Client: My target is a DUF7344 domain-containing protein from Haladaptatus: MNHPPQTGHPSTRDLTPSIASNVLANATCRTAIQYFSATETDVTDLDELVDYVHEEVATITAPEQARIELVHIHLPKLADYDVIEYDERSEVIRYRSYPQLEAILDLTTQSEGGDEDDG

The starting antibody Fv is: VH: QVHLVQSGAEVKEPGSSVTVSCKASGGTFSSDVYSWVRQAPGQGLEWMGGILPGFRAATSAQRFQGRVTFTADESTTTVYMDLSSLRSDDTAVYYCARVGEYYDEESGQVKVAGFDSWGQGTLVTVSS VL: EIVMTQSPATLSLSSGERATLSCRASRSIKRRLAWYQQKPGQAPRLLIYDASRRATGFSARFAGSGSGTEFTLTISSLQSEDSAIYYCQQVGRGARTTFGQGTKVEIK

How does it sit?

Consultant: Every structure and every gain or loss here is computed, not measured. Numbering is sequential along each chain; antibody residues carry HC (heavy) or LC (light), and the rest are the target's. HC L52, F55, A57 and T59 cover a hydrophobic patch including A20, I104 and L107. HC CDR3 lies along Y95 to Q100, while LC R32 and R93 pair with the acidic E40, D42 and E102.

Client: HC V99 has no steady contact, and HC K111 grazes P99. Would HC V99→R + HC K111→Y help or hurt?

Consultant: Help, by prediction, so this becomes the reference, our best so far and the base for further mutations. HC R99 hydrogen-bonds to P99's backbone, while HC Y111 makes no lasting contact. Arginine's reach may explain the gain, though neither mutation is isolated.

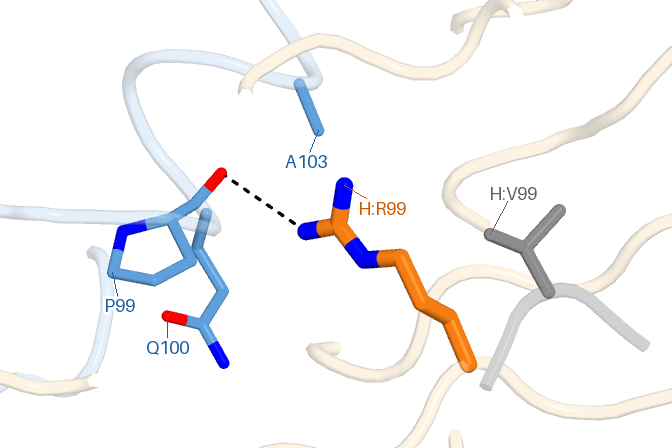
HC V99→R near P99, Q100 and A103, with the old side chain gray, the new orange and target residues blue. Dashes in these pictures mark polar contacts in a single prediction; only those that persist from model to model count as bonds in the text.

Client: HC F55 rests against L15, T16, A20 and I104; HC Y103 is unengaged. How would you classify HC F55→L + HC Y103→D?

Consultant: As affinity-reducing in the model. No reliable pose emerges, so blaming lost aromatic packing is only a guess.

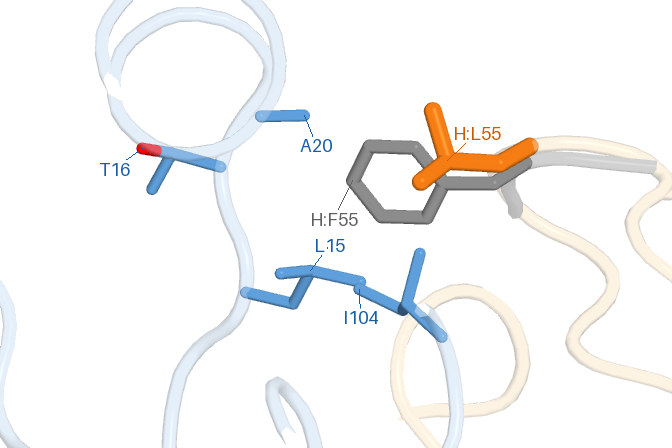
HC F55→L with L15, T16, A20 and I104.

Client: HC V110's backbone bonds to S97; LC G92 has no regular partner. Is HC V110→Y + LC G92→M neutral?

Consultant: No, it's predicted to be highly beneficial, and becomes the reference. HC Y110 keeps that bond and lies against S11, T12 and P99, while LC M92 reaches E40. Both larger side chains plausibly fill unused space.

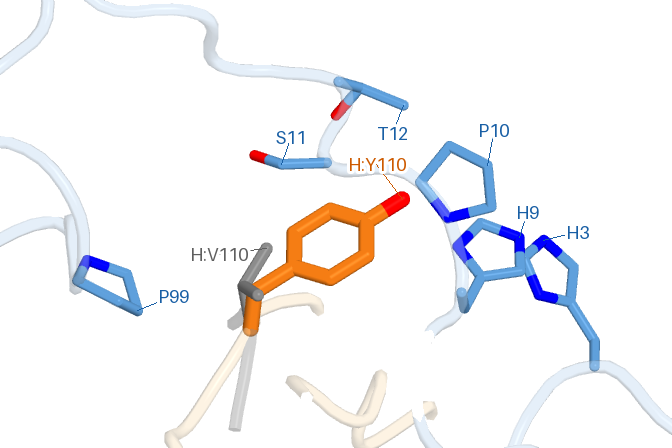
HC V110→Y near S11, T12 and P99.

Client: HC G50 and HC A58 skim L107, and HC L52 touches I104. Good or bad: HC G50→D + HC L52→I + HC A58→Y?

Consultant: Very bad for predicted binding. HC I52 adds A103, and the others still only skim L107. Aspartate near a hydrophobic patch may be costly, but the contacts don't settle it.

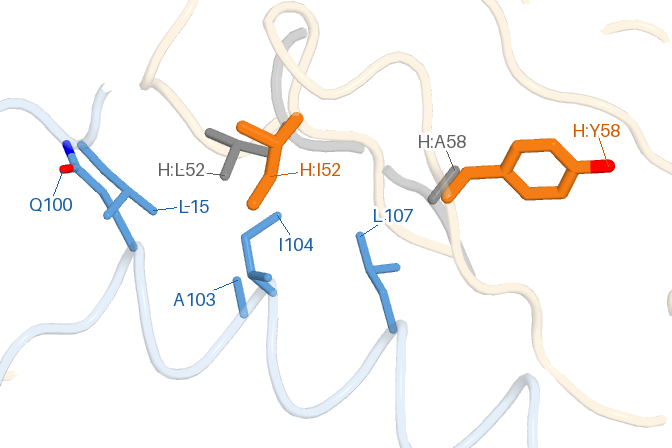
HC L52→I + HC A58→Y near A103, I104 and L107.

Client: HC I51 brushes L107. LC R93 salt-bridges D42 and E102 and bonds to the F36 and T41 backbones. Which binds more tightly, HC I51→V + LC R93→Q or the reference?

Consultant: The reference, as modelled. HC V51 loses contact and LC Q93 merely grazes D106. Neutral glutamine probably cannot replace arginine among these acids.

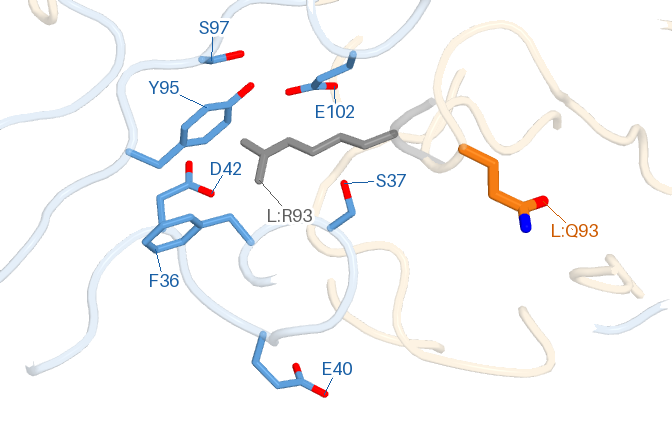
LC R93→Q with F36, D42 and E102.

Client: HC S31's backbone bonds to Q100; LC A95 nestles against A103, D106 and L107. True or false: HC S31→Y + LC A95→R binds about as well as the reference?

Consultant: False; predicted binding is far worse. HC Y31 keeps its bond and adds P17, but LC R95 trades its helix contacts for a D118 salt bridge. That site likely needs something small.

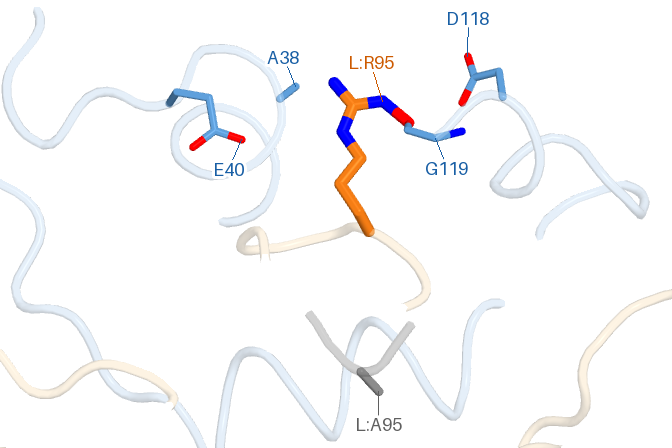
LC A95→R with E40 and D118, the old binder overlaid on the new pose.

Client: HC R99 bonds to P99; HC Y110 contacts S11, T12, S97 and P99. Would HC R99→W + HC Y110→Q help or hurt?

Consultant: Hurt badly, the predictions say. HC W99 loses the bond, and HC Q110 retains only S97 and P99. Either loss could matter.

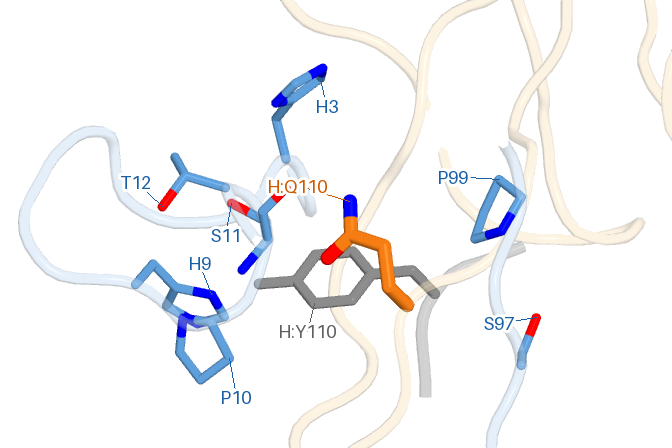
HC Y110→Q with S11, T12, S97 and P99.

Client: This round is HC R56→K + LC R31→N + LC S52→E, all at positions without steady target contact. Affinity-enhancing, affinity-reducing or neutral?

Consultant: Affinity-enhancing, as computed, making it the reference. The new residues don't engage the target either, but the pose shifts: HC S31 bonds to D14, and HC E101 to Q100 and R13's backbone. The benefit seems indirect, and its source is unclear.

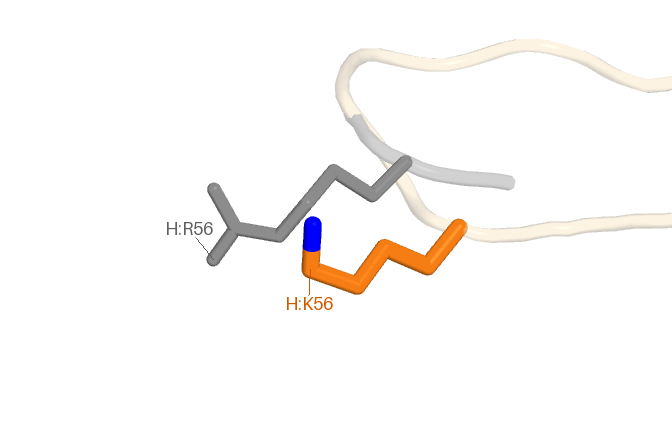
HC R56→K, with no target residue close enough to draw.

Client: HC V33 grazes A103, HC Y111 touches S97, and LC M92 touches E40. Is HC V33→I + HC Y111→K + LC M92→A neutral?

Consultant: No, it's strongly detrimental in the model. HC I33 gains packing against A103, but HC K111 only brushes P99 and LC A92 loses E40. The losses apparently outweigh the gain.

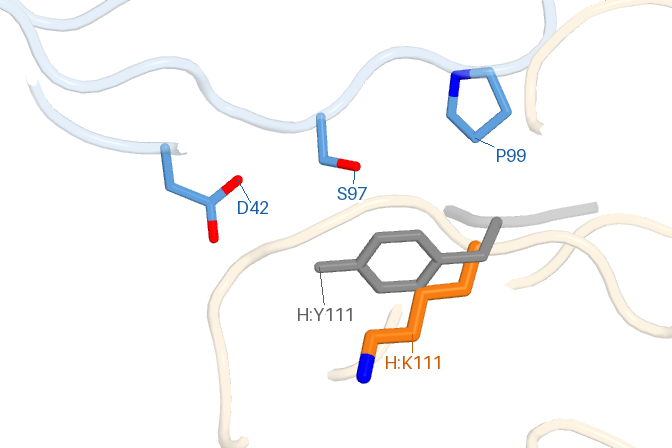
HC Y111→K with D42, S97 and P99.

Client: LC R27 is unengaged, while LC R93 holds its network around D42 and E102. Good or bad: LC R27→K + LC R93→P?

Consultant: Bad, with a large predicted drop. LC K27 stays unengaged, and LC P93 keeps only S37. Proline offers neither charge nor hydrogen-bond donors, again suggesting that the arginine matters.

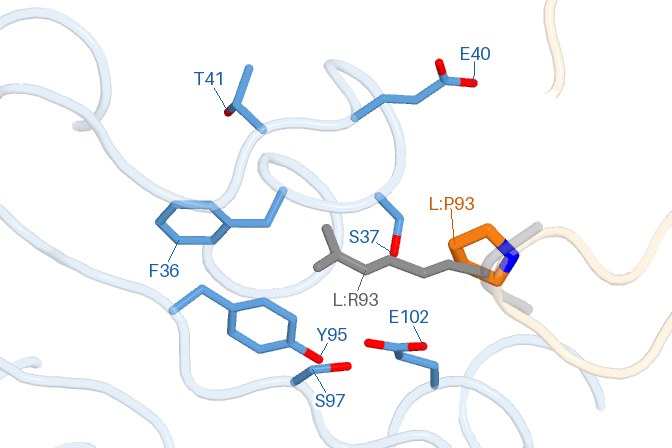
LC R93→P with S37, E40 and E102.

Client: HC R99 bonds to P99, HC G108's backbone bonds to R96, and HC D116 skims N2. Which binds more tightly, HC R99→K + HC G108→R + HC D116→S or the reference?

Consultant: The reference, by a wide computed margin. HC K99 and HC S116 lack steady contacts. HC R108 keeps its bond and pairs with E85, but sits near the positive R96. Repulsion and lysine's shorter reach may both contribute.

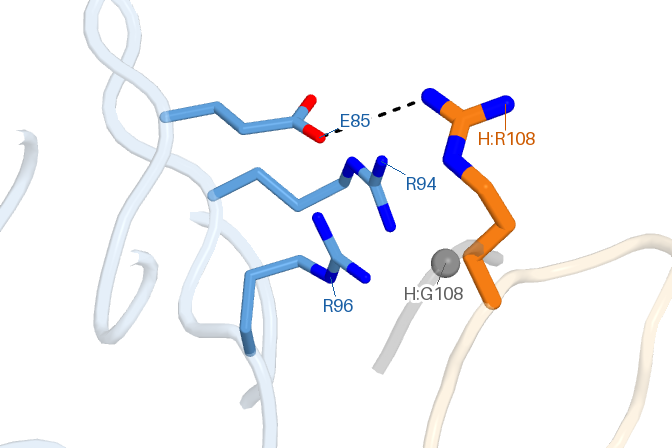
HC G108→R with E85, R94 and R96.

Client: HC S31 bonds to D14 and Q100, HC G50 brushes L107, and HC V112 rests on P99. True or false: HC S31→T + HC G50→M + HC V112→F roughly matches the reference?

Consultant: False; expected binding is much weaker. HC M50 meets L107, but HC T31 loses both bonds, HC F112 leaves P99, and HC R99's bond disappears. Extra bulk may unseat the loops.

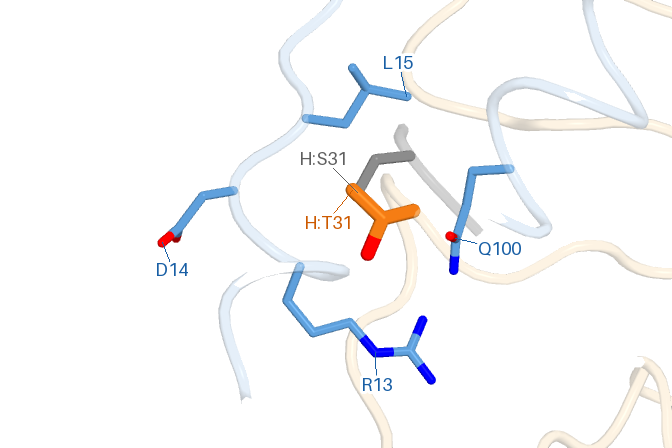
HC S31→T with R13, D14 and Q100.

Client: HC S31 has those same bonds, and LC G94 lightly touches E102, A103 and D106. Would HC S31→Y + LC G94→S help or hurt?

Consultant: Hurt greatly, by prediction. HC Y31 only grazes L15 and Q100, and LC S94 adds nothing. Tyrosine may be too large for serine's place, though neither round with it tests it alone.

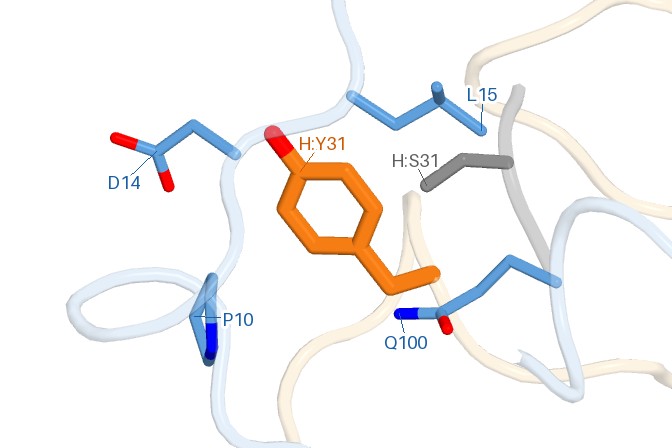
HC S31→Y with D14, L15 and Q100.

Client: HC Y110 spans P10 to R13 and P99, and bonds to S97; LC K30 bonds to E40's backbone. How would you classify HC Y110→G + LC K30→R?

Consultant: Sharply affinity-reducing in the model. LC R30 gains an E40 salt bridge, but HC G110 has only backbone bonds to S97. Losing the ring's broad packing probably dominates.

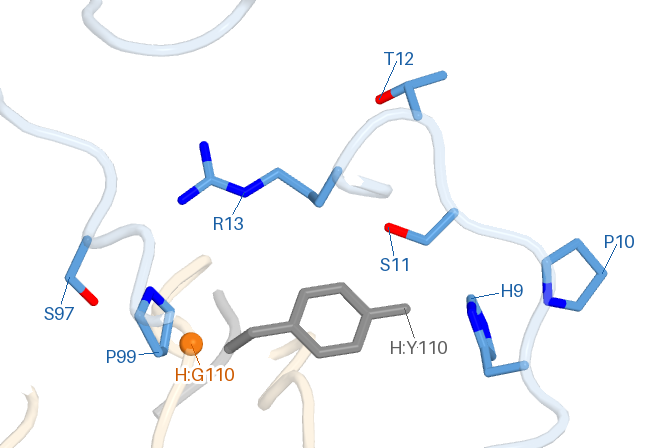
HC Y110→G with P10 to R13, S97 and P99.

Client: HC Q109 lies against R96 and bonds to S97's backbone; LC M92 touches E40. Is HC Q109→G + LC M92→G neutral?

Consultant: No, it's predicted to be very detrimental. HC G109 scarcely reaches R96 and S97, and LC G92 loses E40. Glycines remove packing and may loosen both loops.

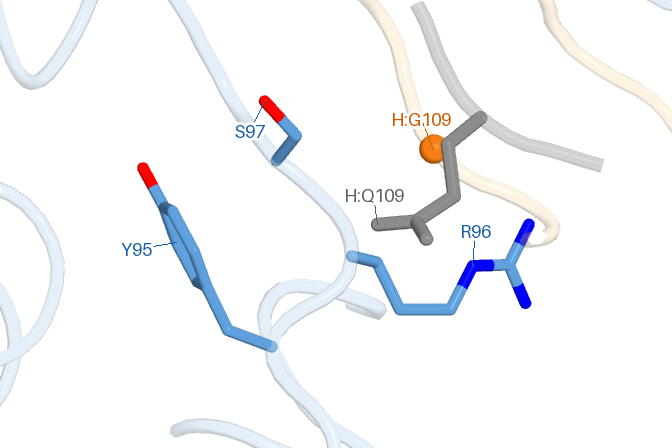
HC Q109→G with Y95, R96 and S97.

Client: HC V112 touches P99, LC I29 has no steady partner, and LC M92 touches E40. Good or bad: HC V112→T + LC I29→V + LC M92→P?

Consultant: Very bad, as computed. HC T112 just brushes P99, and neither new LC residue engages. Polar threonine may suit P99 poorly, and proline may distort the LC loop.

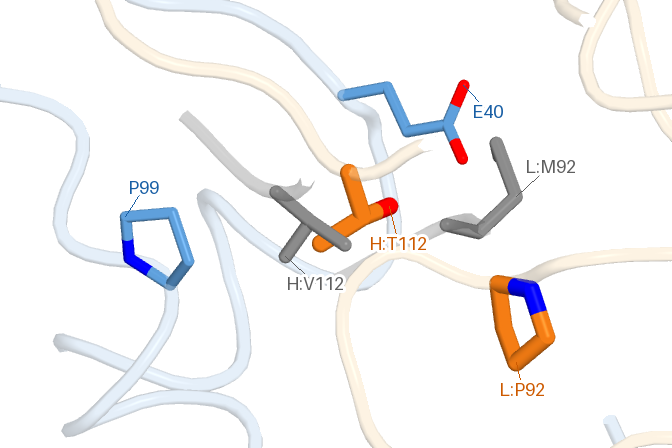
HC V112→T + LC M92→P with E40 and P99.

Client: Which design comes out best?

Consultant: The one carrying HC R56→K + HC V99→R + HC V110→Y + HC K111→Y + LC R31→N + LC S52→E + LC G92→M. It is predicted to bind far better than the start, with moderate confidence in its interface: VH: QVHLVQSGAEVKEPGSSVTVSCKASGGTFSSDVYSWVRQAPGQGLEWMGGILPGFKAATSAQRFQGRVTFTADESTTTVYMDLSSLRSDDTAVYYCARRGEYYDEESGQYYVAGFDSWGQGTLVTVSS VL: EIVMTQSPATLSLSSGERATLSCRASRSIKNRLAWYQQKPGQAPRLLIYDAERRATGFSARFAGSGSGTEFTLTISSLQSEDSAIYYCQQVMRGARTTFGQGTKVEIK

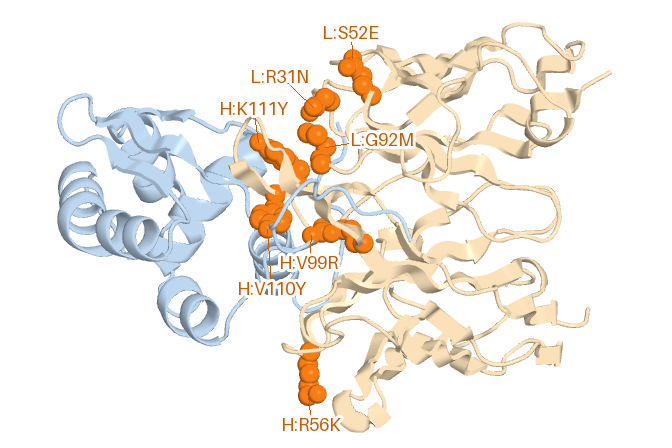
The final complex, target pale blue and binder pale orange, with mutated side chains as orange spheres.

Client: What does this target want from a binder?

Consultant: The predictions favor three anchors. The acidic patch suits arginine at LC 93, with methionine at LC 92 against E40. The surface around S97, P99 and P10 to R13 suits tyrosines at HC 110 and 111, hydrogen-bonding HC R99 and Q109, and compact HC V112. The hydrophobic patch suits HC L52 and aromatic HC F55.

They also favor small residues at HC 31, HC 50 and LC 95. Avoid stripping side chains from the anchors, removing LC R93's charge or putting positive charge beside R96. Since every round combines mutations, these preferences for individual positions remain inferences.